# Varying an antibody against a Microbispora anti-sigma factor antagonist

An isoleucine on a target helix sits where the two chains of this antibody Fv meet, touched by loops from both. The target is an anti-sigma factor antagonist from Microbispora, and the surrounding site mixes methionines and leucines with three arginines. All structures and binding outcomes here are computed predictions, not measurements.

Target: MLTVLDEDVVVIRMFGDLDLGSASSLRACLAEAVGLRTPPRIVIDAEGLKFCDSTGLSVLMGALTAVGAAGGRLALSGAHGRFARMLRITGLDTELPIHDSVSVAAAHLSEPGD

Starting antibody: VH: QVQLQESGPGLVKPSETLSLTCTVSGFSPGIVVDHWVRQAPGKGLEWLGVIVDEDYAKYNTPFTSRLTISVDTSKNQFSLKLSSVTAADTAVYYCARLDEDMNTHWGQGTLVTVSS VL: EIVLTQSPDFQSVTPKEKVTITCRASQSIDNELHWYQQKPDQSPKLLIKHASTLLSGIPSRFSGSGSGTDFTLTINSLEAEDAATYYCQQLYKLPFTFGQGTKLEIK

Structure prediction before any mutation:
């Protein structure tokens, strides 16, 4: 589900599983979000995310590359438990900042110098 | 069940590039993180870097300018290139896999000597 | 980077005695610490993951404890095959640093 906040931040809310069966839907949402603003500023909300496998991680890595190529920024909110640990052990958390909420993430992306 | 095996030249001249390949056999379900670690003779273990997929690798800070880690998924291999080597780079080089359950699987190690 | 300091660097131990090895982290790493055993000319072998979880096939005389910054590996009744160098490694954040090692020898 895609939502635009007042400061030109696009929010993609994830629910359920991020795996081979759902990866194309997230890729489509990301492609749409990147096209809505220049440069794109996107928050992925993982609060409703129940499961993420290697396909899901690959989609997130691809999103970082695509948003970066468009001169934009990407942040994550609501990551906990095994998913948050996975982000740490891959080092992805250093390039995909993790925040407690969508509001905090969006505010971070709207700060000067970003 | 997962097995890792290092391969590459055991002797490299100073200023040249050290190049190693790790071949992985066996199945690892879920997300894995593949690493290179080295151990100079009589010394401790030194973590070099990690690769997750073709586009995503991270390196220990002292090596960021000299180290490249890459993967060839069609061959179940990942590789290390360390440029501009000196005698200080003489070590046993290990490849390792951190699996989804956080178990670490090690290769047997290969000694690389940097000498004229 | 997170520095791990092991103690002692070296210990000569009589069989059947209890051995304690410590690992101290320069900042909190929760429970994200692994213990390895390395015998001469061999690869490291994972003994304990997440500070206290003993891997299948590792003798029950090995145990681990601790969280935050202070961690301990214990061998309750040392056997001759336990002569080795032991390393801790943190897996909390990159780079995944190792302690400097603790060498155990049999008297």
């Amino acid at each position: 589900m895609l939502t635009v906040l007042d400061e030109d931040v696009v929010v993609i809310r994830m629910f359920g599983d991020l795996d081979l069966g759902s990866a194309s839907s997230l890729r489509a949402c990301l492609a749409e979000a990147v096209g809505l603003r220049t440069p794109p500023r996107i928050v992925i909300d993982a609060e409703g995310l129940k499961f993420c496998d290697s396909t899901g991680l690959s989609v997130l890595m691809g999103a970082l590359t695509a948003v970066g190529a468009a001169g934009g920024r990407l942040a994550l909110s609501g990551a906990h438990g095994r998913f948050a640990r996975m982000l740490r052990i891959t080092g992805l958390d250093t390039e995909l900042p993790i925040h407690d909420s969508v509001s905090v993430a969006a505010a971070h992306l709207s700060e000067p110098g970003d | 069940q997962v097995q890792l095996q290092e391969s590459g030249p055991g002797l490299v001249k100073p200023s040249e590039t050290l190049s190693l390949t790790c071949t992985v056999s066996g199945f690892s379900p879920g997300i894995v993180v593949d690493h290179w670690v080295r151990q100079a003779p009589g010394k401790g273990l030194e973590w070099l870097g990690v690769i997750v997929d073709e586009d995503y690798a991270k390196y220990n800070t002292p090596f960021t300018s000299r180290l490249t880690i890459s993967v060839d998924t069609s061959k179940n291999q990942f590789s290390l290139k360390l440029s501009s080597v000196t005698a200080a780079d003489t070590a046993v080089y290990y490849c390792a896999r951190l699996d989804e359950d956080m178990n670490t699987h090690w290769g047997q190690g290969t000694l690389v000597t940097v000498s004229s | 980077e997170i520095v791990l300091t092991q103690s002692p660097d070296f210990q000569s131990v009589t069989p059947k005695e209890k051995v304690t090895i410590t690992c101290r982290a320069s900042q909190s790493i929760d429970n994200e610490l692994h213990w390895y055993q390395q015998k001469p000319d061999q690869s490291p072998k994972l003994l304990i993951k997440h500070a206290s979880t003993l891997l299948s096939g590792i003798p029950s005389r090995f145990s681990g404890s601790g969280s935050g910054t202070d961690f301990t590996l214990t061998i309750n009744s040392l056997e001759a095959e336990d002569a080795a160098t032991y390393y801790c490694q943190q897996l909390y954040k990159l780079p995944f640093t190792f302690g400097q090692g603790t060498k155990l020898e049999i008297k």

Numbering is sequential along each chain, not by an antibody scheme. Initially that isoleucine, target I89, contacts heavy-chain V33, L98 and M102 and light-chain F96. Each trial is compared with the parent sequence, the best design so far.

Trial 1. The light-chain L91→V variant is predicted to gain affinity. Both side chains only graze target I89 from CDR-L3, but light-chain L94 now packs against it, so the smaller residue may let the loop settle. The mutation is carried forward.

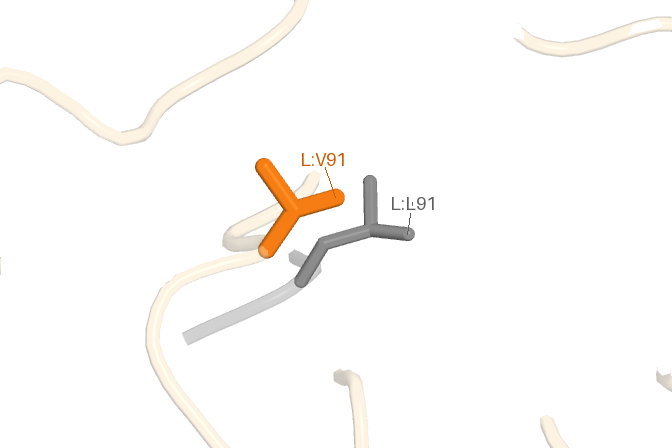
Light-chain L91→V, old side chain gray and new orange; target residues, blue in close-ups, are too distant to appear here. In every panel, a dashed line is a polar contact in that particular model; the text goes by what most predictions agree on, which may be fewer bonds.

Trial 2. For light-chain K93→Y, the predicted effect is unfavorable for binding. The lysine lightly brushes target R88, and the variant cannot be placed reliably, leaving the cause unclear. The parent sequence stays.

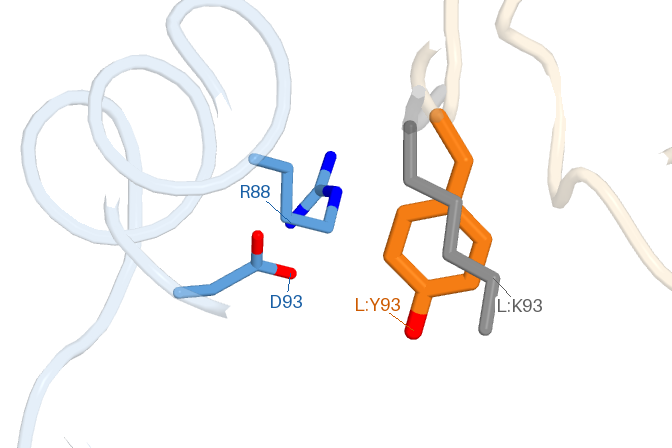
Light-chain K93→Y with target R88 and D93.

Trial 3. In this binder, light-chain Y92→Q sharply reduces predicted binding. The tyrosine lies against target R88 while its backbone hydrogen-bonds to that residue. The variant has no dependable structure, but polar glutamine may be a poor partner for the arginine's hydrocarbon stem.

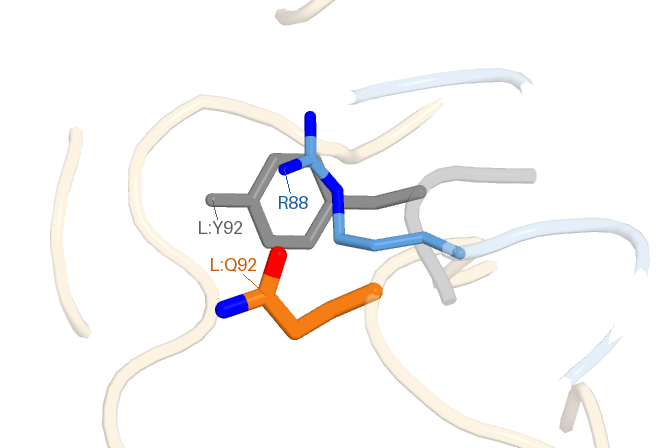
Light-chain Y92→Q with target R88.

Trial 4. The light-chain L94→F variant is expected to lose much of its affinity. Leucine fits against target I89 and G91. A rigid ring may be too bulky there, although the new arrangement is too uncertain to confirm a clash.

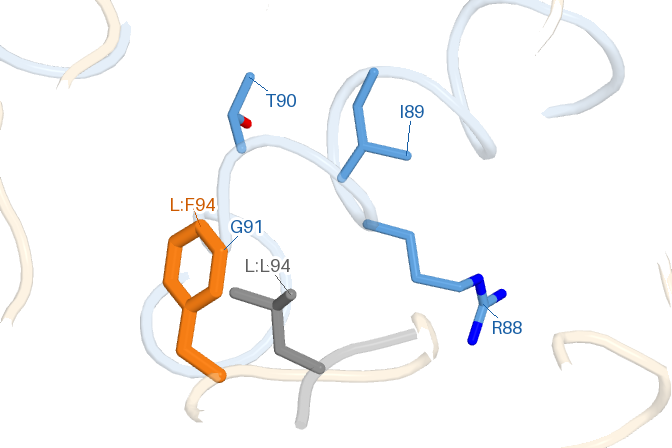
Light-chain L94→F with target R88, I89, T90 and G91.

Trial 5. For light-chain K93→E, the computed effect is strongly unfavorable for binding. An acid near target R88 might look attractive, yet no trustworthy bound structure emerges. Both replacements remove a positive charge, which may matter more than lysine's faint contact suggests.

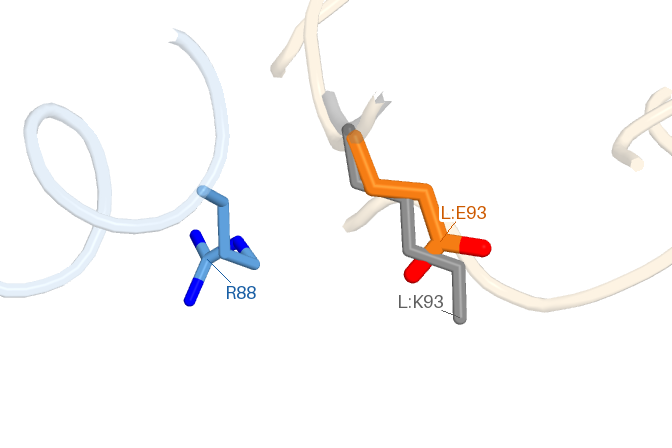
Light-chain K93→E with target R88.

Trial 6. Heavy-chain D101→E does not appreciably alter predicted binding. The CDR-H3 aspartate forms a salt bridge with target R82, whereas the longer glutamate makes no lasting contact. Keeping a negative charge nearby may be enough. The parent sequence retains aspartate.

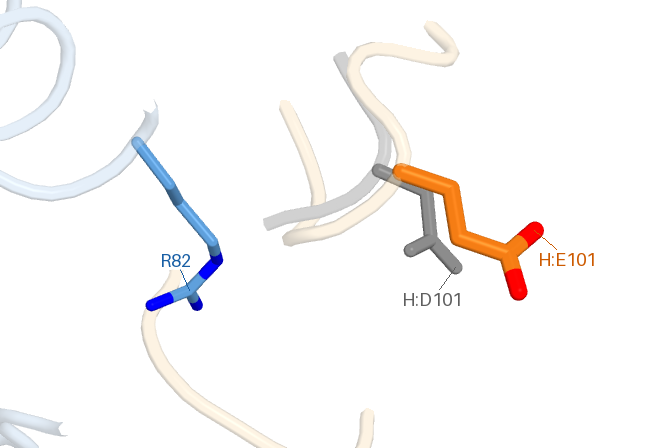
Heavy-chain D101→E with target R82.

Trial 7. The heavy-chain D53→T variant is predicted to gain affinity. In CDR-H2, aspartate hardly reaches target M61, while threonine rests against target L57 and S58. An uncharged side chain with a methyl group probably suits this partly nonpolar surface better. Although some contacts with target I89 and M61 disappear elsewhere, the mutation joins the parent sequence.

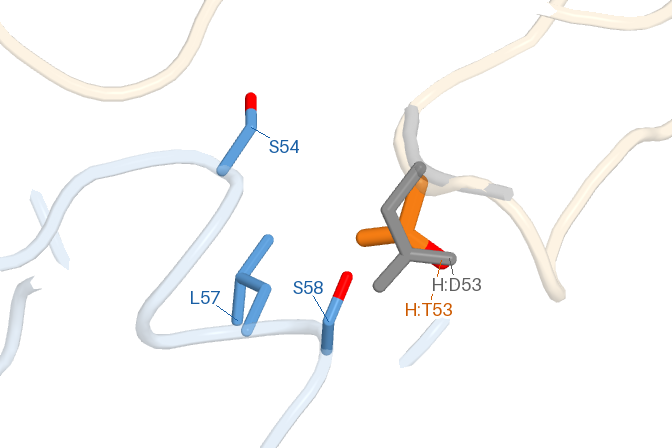
Heavy-chain D53→T with target S54, L57 and S58, the old binder overlaid on the new pose.

Trial 8. For heavy-chain I31→F, the modelled effect is neutral for binding. Both side chains reach from CDR-H1 to target D53, L57 and M86. The ring exchanges target C52 and F83 for S54, I89 and T90, apparently an even trade, so isoleucine stays.

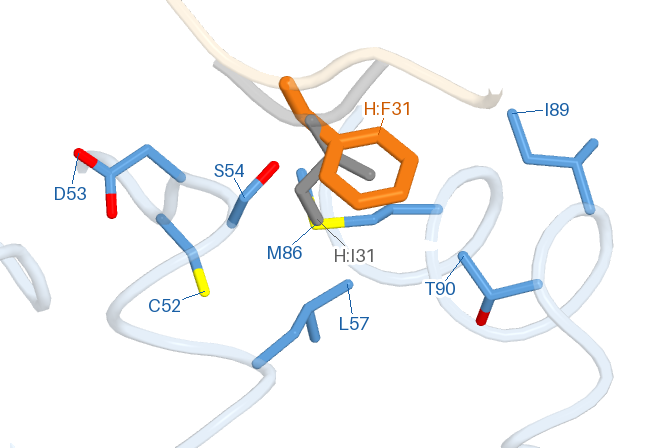
Heavy-chain I31→F with target C52, D53, S54, L57, M86, I89 and T90.

Trial 9. In this binder, heavy-chain Y56→W leaves predicted binding about the same. Tyrosine hydrogen-bonds to the target backbone at T90, G91 and L92. Tryptophan keeps only the first of those bonds but adds packing against target M61, which may compensate. Tyrosine is retained.

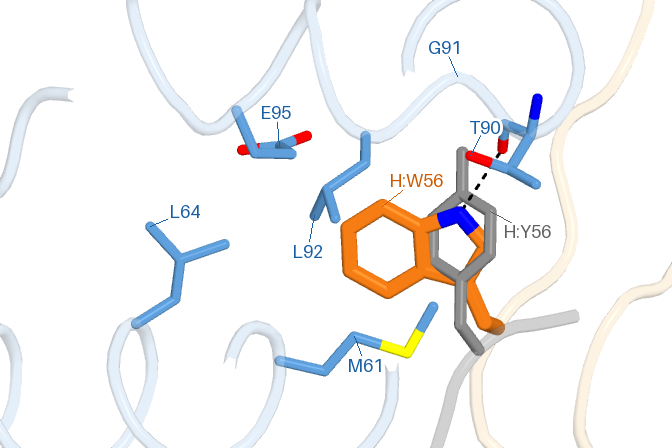
Heavy-chain Y56→W with target M61, T90, G91, L92 and E95.

Trial 10. The heavy-chain M102→Q variant is expected to lose affinity. Methionine lies across target R85 and I89. Glutamine adds a hydrogen bond to R85 but leaves I89, and salt bridges to target R82 and R88 vanish elsewhere. The polar amide may pull the interface into a poorer arrangement.

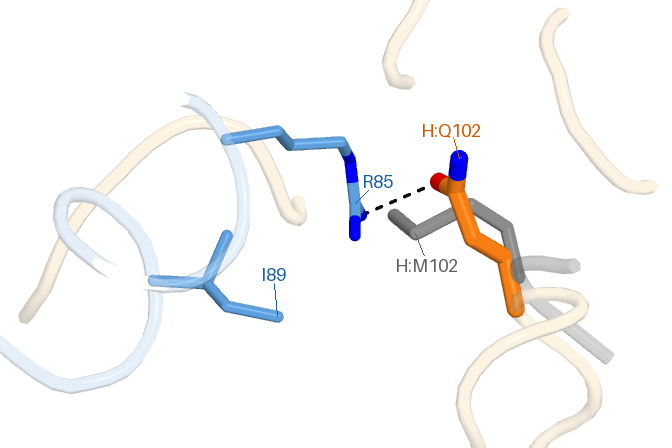
Heavy-chain M102→Q with target R85 and I89.

Trial 11. For heavy-chain E100→Q, the predicted effect is neutral for binding. Glutamine gives up target M86 but preserves packing against target R82 and a backbone hydrogen bond to target R85. The charge seems dispensable, though the parent sequence keeps glutamate.

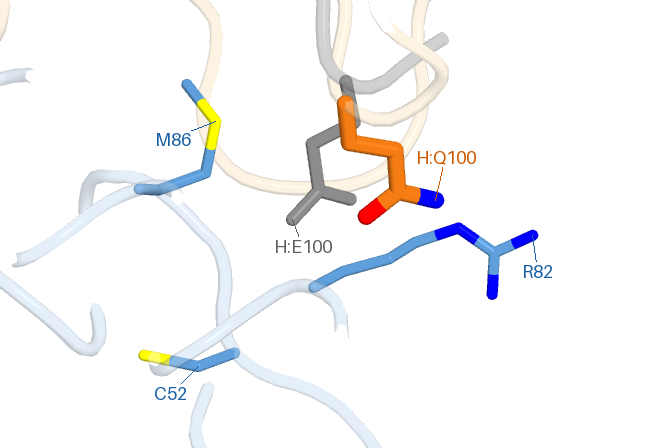
Heavy-chain E100→Q with target C52, R82 and M86.

Trial 12. Heavy-chain G30→T reduces computed binding. Glycine skims the target from F51 to S54, and threonine makes similarly faint contact. Next door, however, heavy-chain I31 trades target L57 and F83 for F51, suggesting that the added side chain displaces the loop.

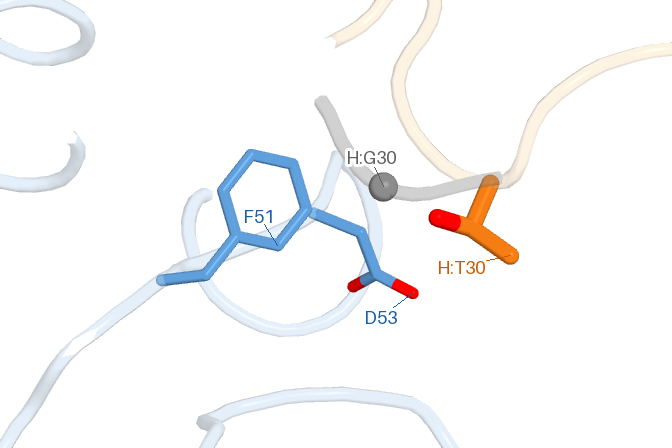
Heavy-chain G30→T with target F51 and D53, the old binder overlaid on the new pose.

Trial 13. The heavy-chain V33→L variant is predicted to gain affinity. Valine only just reaches target M86 and T90, whereas leucine, one carbon longer, packs against M86 and plausibly fills a hydrophobic gap. Heavy-chain Y56 also regains target M61, and light-chain K93 and L94 close onto target I89. The mutation is carried forward.

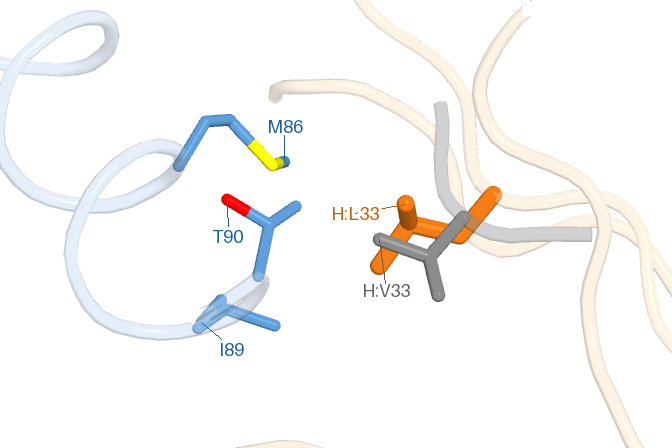
Heavy-chain V33→L with target M86, I89 and T90.

Trial 14. For heavy-chain G30→A, the modelled effect is unfavorable for binding. Alanine turns a glancing touch on target F51 into packing, but some packing against target R82 and I89 is lost elsewhere. Since threonine also fares worse, the loop may need glycine's small size or backbone freedom.

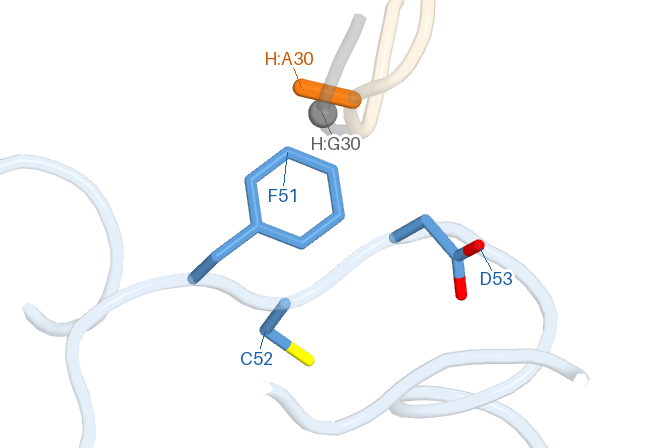
Heavy-chain G30→A with target F51, C52 and D53.

Trial 15. In this binder, light-chain Y92→M makes little difference to predicted binding. The backbone hydrogen bond to target R88 survives without tyrosine's packing. The ring thus seems optional, and the contrast with glutamine hints that nonpolar character matters. The parent sequence is unchanged.

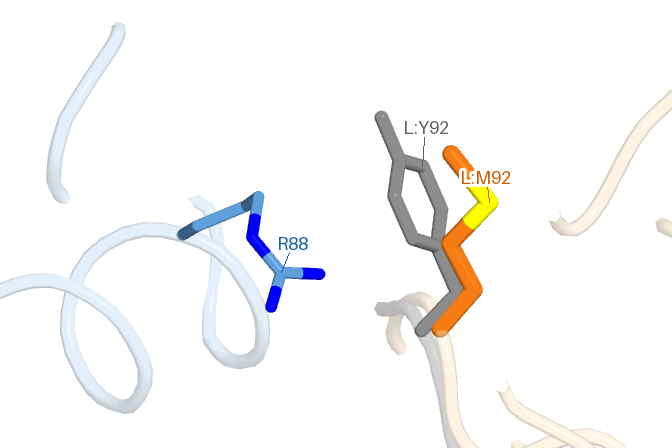
Light-chain Y92→M with target R88.

Trial 16. The heavy-chain M102→G variant is expected to keep the affinity of the parent sequence. Its contacts with target R85 and I89 disappear, while heavy-chain E100 picks up target M86. Glutamine's penalty therefore probably comes from adding an amide more than from removing methionine. Glycine is not adopted.

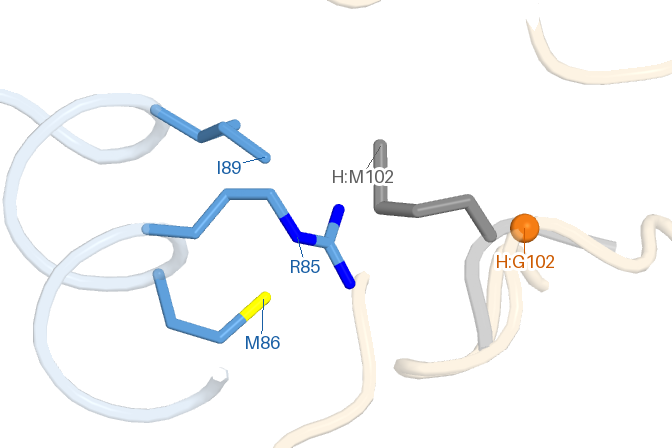
Heavy-chain M102→G with target R85, M86 and I89.

Trial 17. For heavy-chain D101→S, the computed effect is unfavorable for binding. The salt bridge with target R82 dwindles to a light touch. Glutamate loses that bridge without penalty, so the likelier cause is the missing negative charge beside an arginine-rich helix.

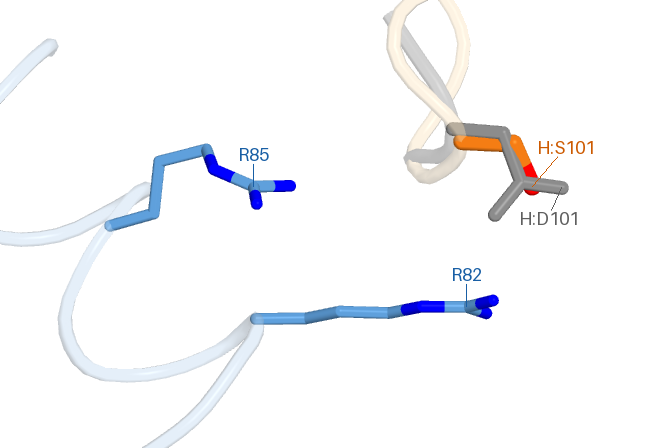
Heavy-chain D101→S with target R82 and R85.

Trial 18. Heavy-chain L33→W reduces predicted binding. Tryptophan keeps target M86, packs against target I89, and hydrogen-bonds to the I89 backbone and target T90. Yet heavy-chain I31, T53 and D101 lose target C52, L57 and R82, respectively. The large ring may win its contacts at its neighbors' expense.

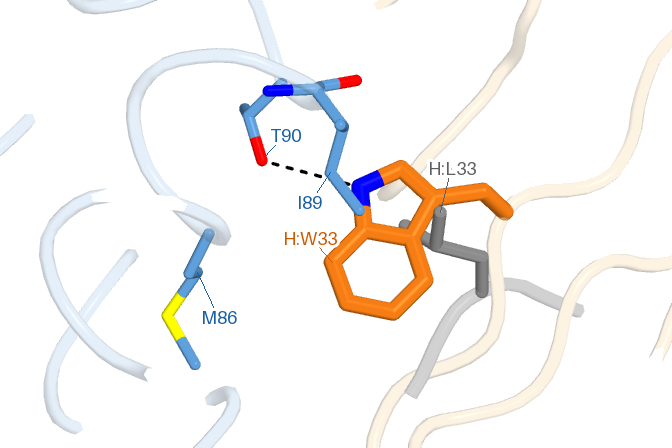
Heavy-chain L33→W with target M86, I89 and T90.

The best design in the series comes from trial 13 and combines light-chain L91→V with heavy-chain D53→T and V33→L. It is predicted to bind far better than the start, with moderate confidence in the modelled interface.

Final antibody: VH: QVQLQESGPGLVKPSETLSLTCTVSGFSPGIVLDHWVRQAPGKGLEWLGVIVTEDYAKYNTPFTSRLTISVDTSKNQFSLKLSSVTAADTAVYYCARLDEDMNTHWGQGTLVTVSS VL: EIVLTQSPDFQSVTPKEKVTITCRASQSIDNELHWYQQKPDQSPKLLIKHASTLLSGIPSRFSGSGSGTDFTLTINSLEAEDAATYYCQQVYKLPFTFGQGTKLEIK

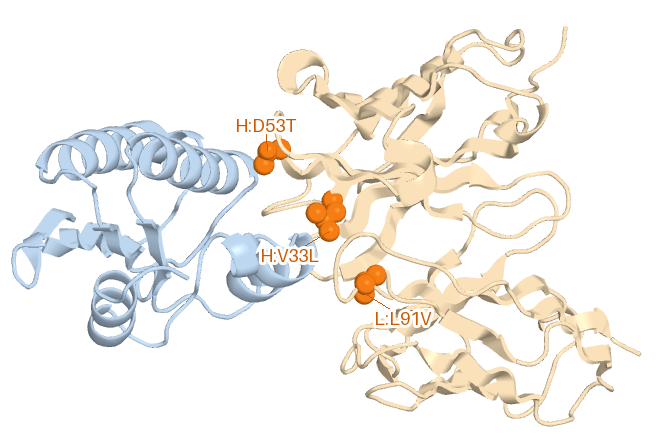
The final complex, target pale blue and binder pale orange, with side chains that differ from the start as orange spheres.

The predictions favor medium-sized, largely nonpolar side chains over the target's hydrophobic patch: heavy-chain I31 and L33 on target M86, heavy-chain T53 on target L57, and light-chain L94, alongside F96, on target I89. An aromatic residue at heavy-chain 56 covers target M61 and L92 and hydrogen-bonds to the target backbone.

Around the arginines, they favor an acid at heavy-chain 101 near target R82, tyrosine or methionine at light-chain 92 by target R88, and lysine at light-chain 93. Light-chain E32 also pairs with R88, though it is untested. Small residues are preferred at two supporting positions, glycine at heavy-chain 30 and valine at light-chain 91.

The same predictions argue against large rings at heavy-chain 33 or light-chain 94, glutamine at heavy-chain 102 or light-chain 92, and an acid at heavy-chain 53 or light-chain 93.